Client: The target is FAD assembly factor SdhE from Alphaproteobacteria: MKNNNYKQKLIKKLKYRSIYSGSKESDFILSNFAKKNLNNLSISELESYEKFLTLGDVNIWNWVSKNETTPFFEDQNYVKFILLMRNN

The starting minibinder is: SPEYRRRLRAVRAVLERLEREVDRIERRYERGELSREEARRRSRRALDALADLAEEAFSLVDEEGTEEAQELADRVVAAYARVERILYELA

Backbone model:
């Protein structure tokens, strides 16, 4: 069973990873998303976000900006993250 | 507030209409009543409408993060993801 301390450590880790994502465009999107949303995500959603970040900042930017068609995601949280990023 | 409740009801009503529209697109395509291109066109229109609906649903969650608003926003995201899957399969 995961607790609030675990959640807070996960939030801190993901805020750090969101800031240091690699490109200026993805840095703005990911850091803004993290600032606005991570404290409000469930532990399950935070764990999904951690996996989402492994897909790569270039891919994430291209999906958020609609430069490329998003693929089918089994984890619907990824769709939520992209939609939230587009509405930042 | 009464305005907030009205907006919630509006989001739910639009979502249900769009879900029925998507059901109809799938059924007609499966029956050969819509071409692949027409099914894609209708699906893209539904996707755009769901994106707009998600914006309003997220705003409602931001204003007053009730369990009802969060559940409704999750349903809108699920519907959007469903249409993305349809478009992927029609590609």
């Amino acid at each position: 069973m995961k607790n609030n301390n675990y959640k807070q450590k996960l939030i801190k880790k993901l805020k750090y990873r969101s800031i240091y994502s690699g490109s200026k465009e993805s840095d703005f999107i990911l850091s803004n998303f993290a600032k606005k949303n991570l404290n409000n995500l469930s532990i399950s959603e935070l764990e999904s976000y951690e996996k989402f970040l492994t897909l790569g900042d270039v891919n994430i930017w291209n999906w958020v900006s609609k430069n490329e068609t998003t693929p089918f995601f089994e984890d619907q949280n990824y769709v939520k993250f992209i939609l939230l990023m587009r509405n930042n | 507030s009464p305005e907030y409740r009205r907006r919630l009801r509006a989001v739910r009503a639009v979502l249900e209409r769009l879900e029925r529209e998507v059901d109809r697109i799938e059924r007609r395509y499966e029956r050969g009543e819509l071409s692949r291109e027409e099914a894609r066109r209708r699906s893209r229109r539904a996707l755009d409408a769901l994106a707009d609906l998600a914006e309003e649903a997220f705003s409602l969650v931001d204003e007053e993060g009730t369990e009802e608003a969060q559940e409704l926003a999750d349903r809108v995201v699920a519907a959007y993801a469903r249409v993305e899957r349809i478009l992927y399969e029609l590609a």

Consultant: All structures and binding outcomes here are computer predictions, not measurements.

Client: In the binder's third helix, D74 forms a salt bridge with target K80 near the like-charged target E45, and A81 rests on target Q76 and V79. Evaluate D74G+A81H: is it predicted to bind better, worse or equivalently?

Consultant: Far worse, with no reliable bound structure predicted. Glycine cannot form the salt bridge and tends to loosen helices, while histidine may crowd alanine's spot. Either mutation could be responsible.

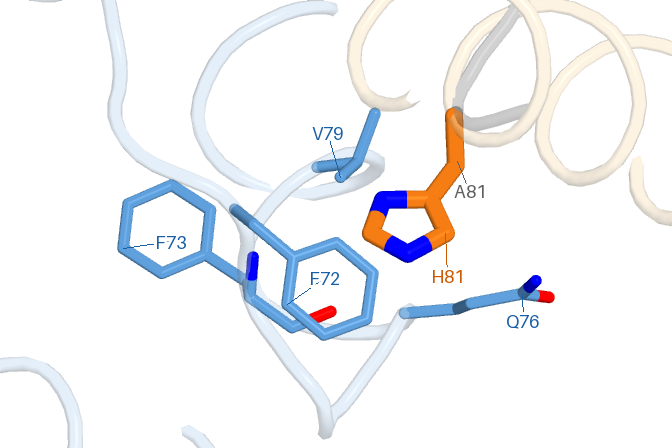
A81H overlaid on the parent's pose beside target F72, F73, Q76 and V79, with the old side chain gray, the new one orange and target residues blue. These views use one predicted model apiece and draw its polar contacts as dashes; some don't hold up in repeat predictions, and the text doesn't count them.

Client: Binder F58, in the second helix, lies against target L83 and L84. Tighter or looser predicted binding after F58W?

Consultant: Much looser, and the model finds no convincing placement. Tryptophan is also hydrophobic, so its larger ring probably fits these leucines poorly.

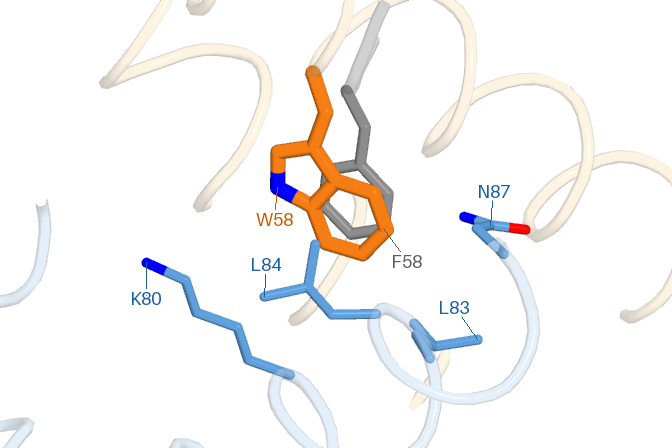
F58W with target K80, L83, L84 and N87.

Client: Characterise the predicted outcome of D74L, which replaces the aspartate paired with target K80.

Consultant: Severely impaired binding, with no dependable docking. Leucine removes any repulsion from target E45, but losing the salt bridge and putting a greasy group among charges may cost more.

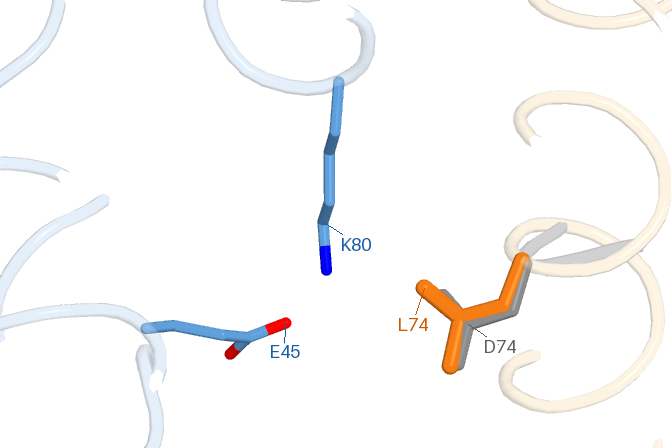
D74L superimposed on the parent's pose, near target E45 and K80.

Client: F58E+D74W changes both the ring on target L83 and L84 and the partner of target K80. Better, worse or equivalent in the model?

Consultant: Far worse, and the predicted complex is uncertain. A charge against leucines and a bulky ring in place of a salt bridge are both plausible causes.

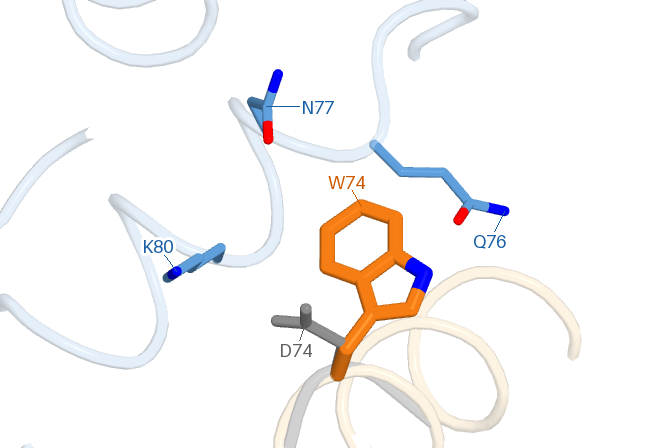
D74W overlaid on the parent's pose, with target Q76, N77 and K80.

Client: Binder A78, in the third helix, only grazes target Q76. Is binding expected to tighten or loosen with D74A+A78Y, which also replaces the acid facing target K80?

Consultant: To loosen greatly, with no trustworthy arrangement. Tyrosine may be too large there, but every mutant so far lacking D74 has fared this badly, so that loss could be enough.

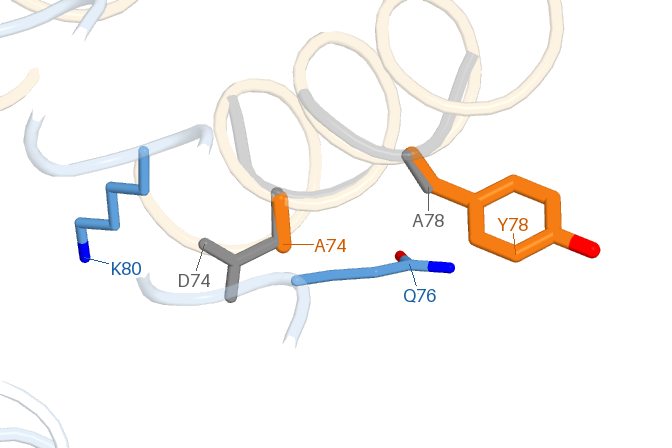
D74A+A78Y with target Q76 and K80.

Client: Characterise the modelled effect of A81I, at the alanine touching target Q76 and V79.

Consultant: Impaired binding. Isoleucine touches the same residues, so the contacts alone don't explain it. The helices may sit too close there for a branched side chain.

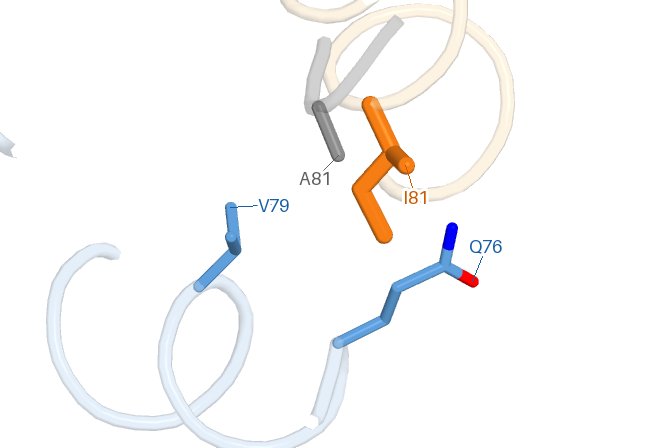
A81I beside target Q76 and V79.

Client: Binder Y80, in the third helix, covers target V79 and L83. Evaluate Y80N: a better, worse or equivalent predicted binder?

Consultant: A far worse one, without a credible binding mode. Short, polar asparagine probably cannot cover that hydrophobic surface as the aromatic ring does.

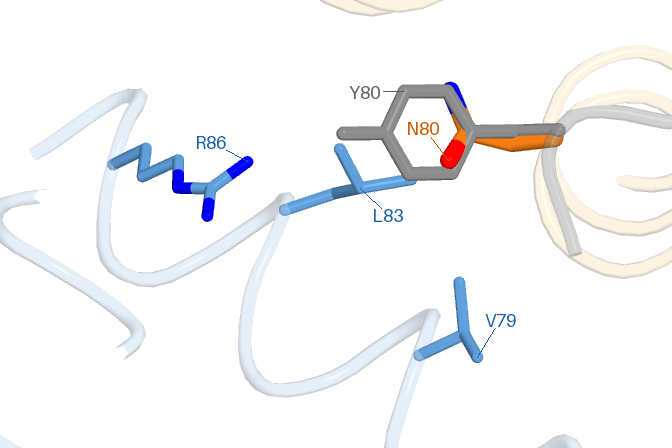
Y80N with target V79, L83 and R86.

Client: In the second helix, binder E55 leans on target N87, and F58 on target L83 and L84. Tighter or looser in the prediction after E55S+F58Y?

Consultant: Looser. S55 hydrogen-bonds to N87, while Y58 contacts L84 and N87 but no longer L83. Losing that leucine may outweigh the new bond, though the mutations' effects can't be separated.

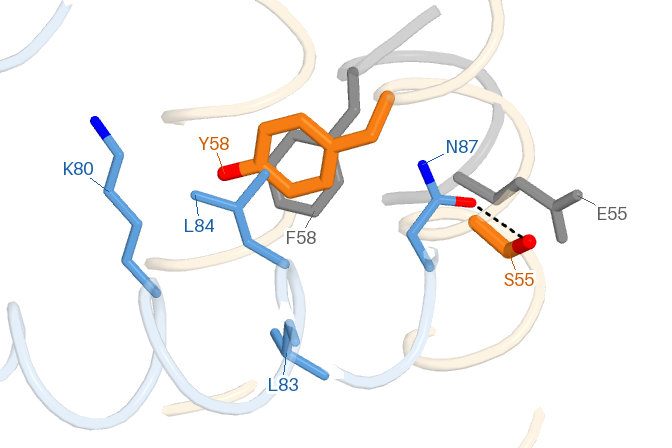
E55S+F58Y with target K80, L83, L84 and N87.

Client: Binder S59, in the second helix, has no lasting target contact, and R85, in the third, lies on target F72. Characterise the computed outcome of S59N+R85K.

Consultant: Improved binding, so this mutant becomes the parent sequence. K85 still lies on F72, and N59 has no consistent partner. The contacts don't reveal why it helps, or which mutation matters.

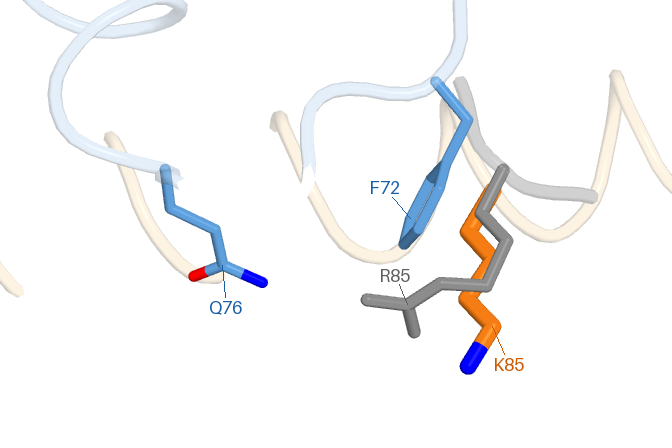
R85K near target F72 and Q76.

Client: In this parent, binder Y80 hydrogen-bonds to target R86 as well as covering V79 and L83. Does Y80H make a better, worse or equivalent predicted binder?

Consultant: A far worse one, which the model cannot place with confidence. Histidine keeps a ring but, like asparagine, is smaller and more polar. The site seems to need tyrosine's reach and hydrophobic face.

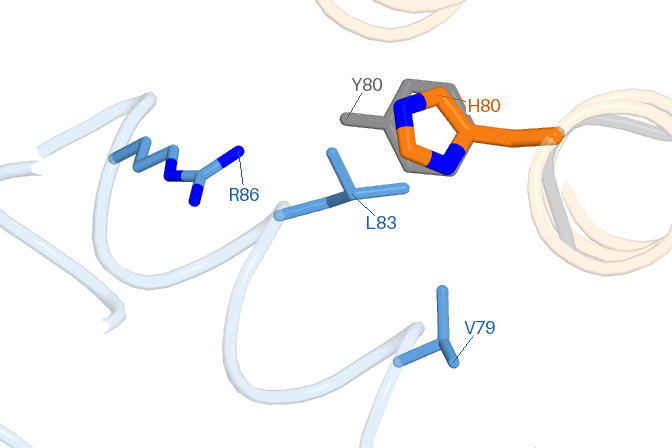
Y80H with target V79, L83 and R86.

Client: Binder A51, in the second helix, makes no regular target contact, and E84, in the third, hydrogen-bonds to target T70. Tighter or looser modelled binding after A51D+E84M?

Consultant: Tighter, and this is now the parent sequence. D51 forms salt bridges with target K66 and R86, and M84 nestles against T70. Charge pairing and nonpolar packing could each contribute. Elsewhere, binder N59 gains a hydrogen bond to target N87 and binder Y88 settles on target F72, while binder E55 eases off N87. Binder D74 loses both its salt bridge with target K80 and its closeness to target E45, so that bridge appears dispensable in this sequence.

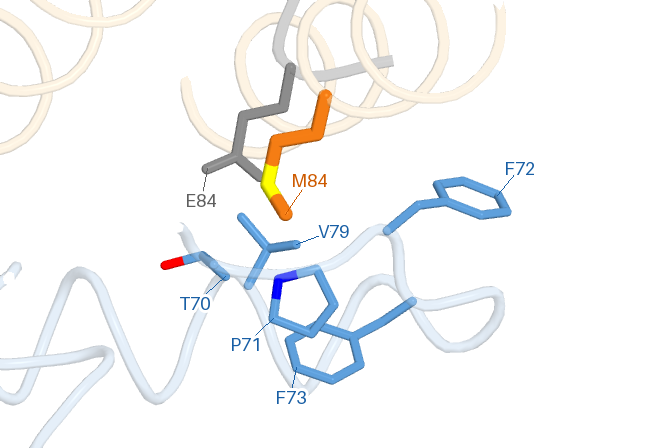
E84M with target T70, P71, F72, F73 and V79.

Client: Binder A54, in the second helix, touches target L83. Characterise the prediction for A54I.

Consultant: Impaired binding. I54 still touches L83, but the binder's D51 loses target R86, its N59 loses target N87, and its V77 shifts from target V79 to L83. The bridge from binder D74 to target K80 returns without rescuing it. Extra bulk probably nudges the helices out of position.

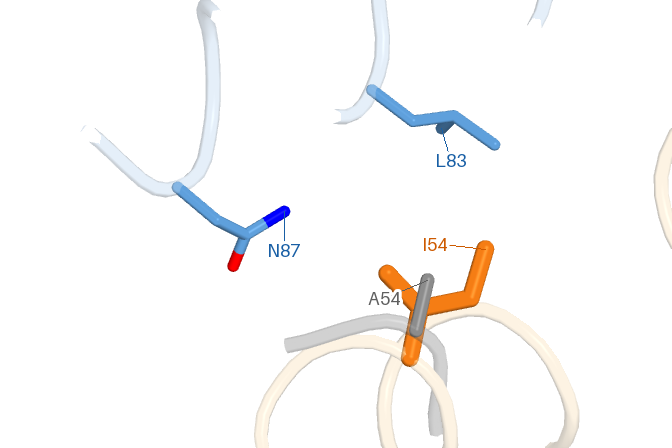
A54I beside target L83 and N87.

Client: Binder E55 now just brushes target N87. Evaluate E55L: better, worse or equivalent by prediction?

Consultant: About equivalent, so the parent sequence stays. Leucine presses against N87, but binder N59 loses its hydrogen bond to that residue. The gain and loss may cancel.

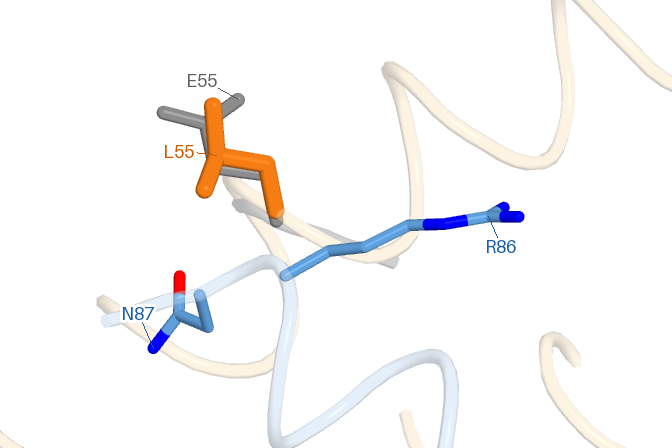
E55L with target R86 and N87.

Client: Binder F58 now contacts target L83, L84 and N87, while Y80 still meets target V79, L83 and R86. Tighter or looser predicted binding after F58H+Y80H?

Consultant: Much looser, with no well-defined complex. Both rings on L83 become smaller and more polar. Y80H alone was as damaging in the previous parent, so this says little about position 58.

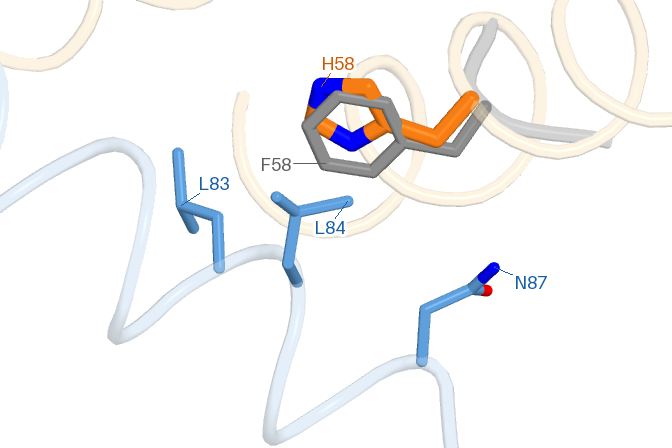
F58H laid onto the parent's pose, with target L83, L84 and N87.

Client: Characterise the expected outcome of F58H alone, at that same ring against target L83, L84 and N87.

Consultant: Impaired binding, though less severely. H58 keeps L83 and L84 but loses N87. Taken with tryptophan's result, this suggests the site suits both the size and the nonpolar character of phenylalanine.

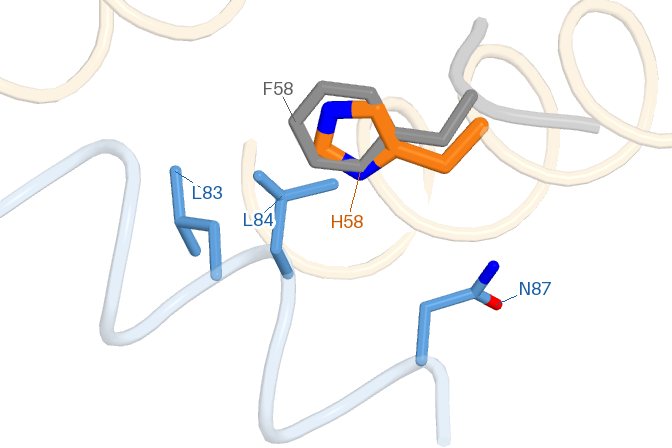
F58H with target L83, L84 and N87.

Client: Binder V77, in the third helix, sits against target V79 and K80. Is V77H modelled as better, worse or equivalent?

Consultant: Far worse, and no reliable docking emerges. A larger, polar ring is probably hard to accommodate where compact valine meets V79 and the lysine's hydrocarbon stem.

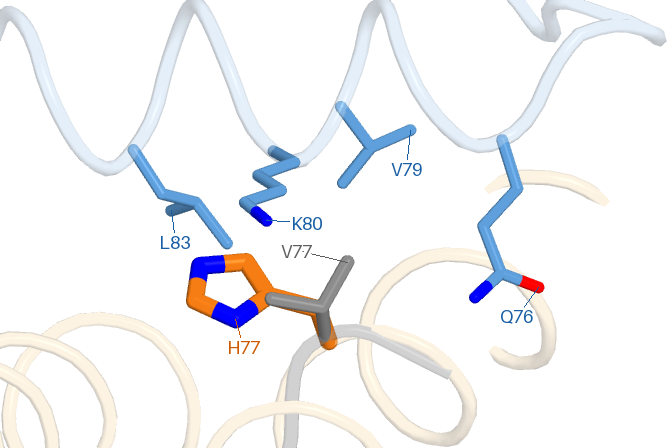
V77H superimposed on the parent's pose, among target Q76, V79, K80 and L83.

Client: Binder D51 forms salt bridges with target K66 and R86. Tighter or looser in the model after D51N?

Consultant: Neither, really, so D51 stays. Asparagine gives up the salt bridges but hydrogen-bonds to R86. A neutral polar partner seems sufficient, which cautions against crediting the earlier A51D+E84M gain to charge.

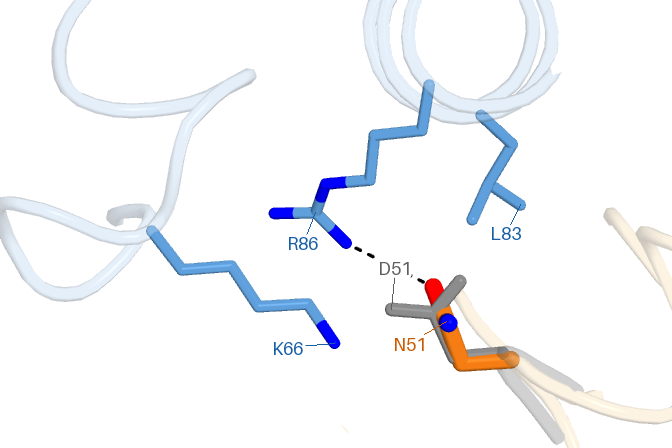
D51N with target K66, L83 and R86.

Client: Characterise the computed effect of E55Q, at the glutamate that skims target N87.

Consultant: Improved binding, and the mutation is kept. Q55 packs against N87, hydrogen-bonds to it, and also bonds to the target backbone at L83 and N87. Unlike glutamate or leucine, glutamine can donate hydrogen bonds from its side chain, and it reaches farther than serine. That probably suits the backbone carbonyls near the end of the target's helix.

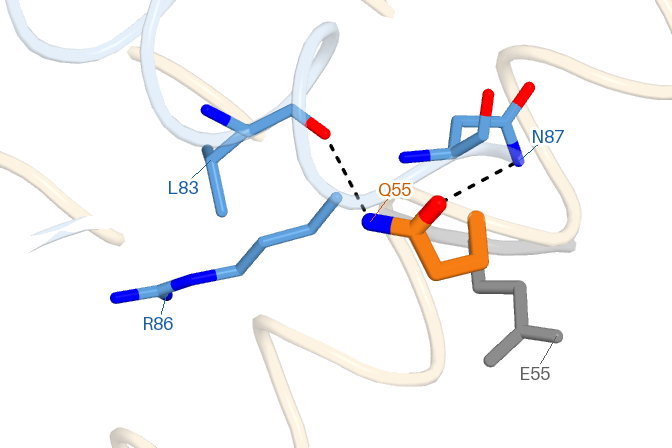
E55Q with target L83, R86 and N87.

Client: Which design comes out best overall?

Consultant: The one carrying A51D+E55Q+S59N+E84M+R85K, which has a confidently modelled interface and is predicted to bind far better than the start: SPEYRRRLRAVRAVLERLEREVDRIERRYERGELSREEARRRSRRALDALDDLAQEAFNLVDEEGTEEAQELADRVVAAYARVMKILYELA

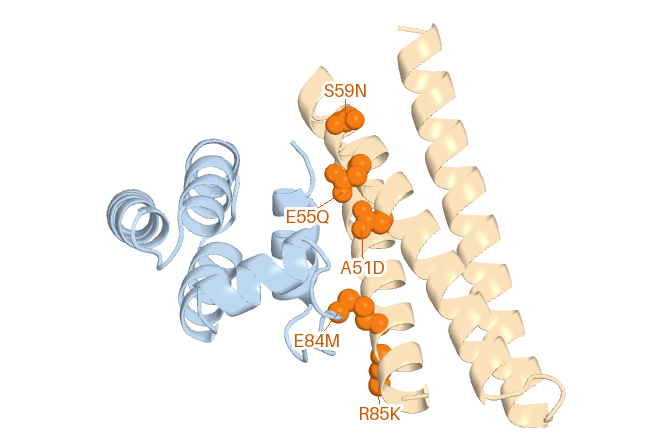
The final complex, with the target pale blue, the binder pale orange and side chains that differ from the start as orange spheres.

Client: What does this target want from a binder?

Consultant: The predictions favor a closely fitted hydrophobic core over target V79, L83 and L84. On the binder, that means phenylalanine at 58, tyrosine at 80, which also bonds to target R86, compact valine at 77, and alanines at 54 and 81.

Around that core, they favor glutamine at binder position 55 for target N87 and the nearby backbone, and aspartate or asparagine at 51 for target R86. Binder N59 also bonds to N87, M84 rests on target T70, and K85 and Y88 lie on target F72, while D62 pairs with target K36, though their individual contributions are untested.

They disfavor extra bulk at 54, 77 and 81, tryptophan or histidine at 58, and smaller polar residues at 80. Keeping D74 is prudent, since every mutant of the starting sequence that replaced it fared badly, although its salt bridge is absent from the final model.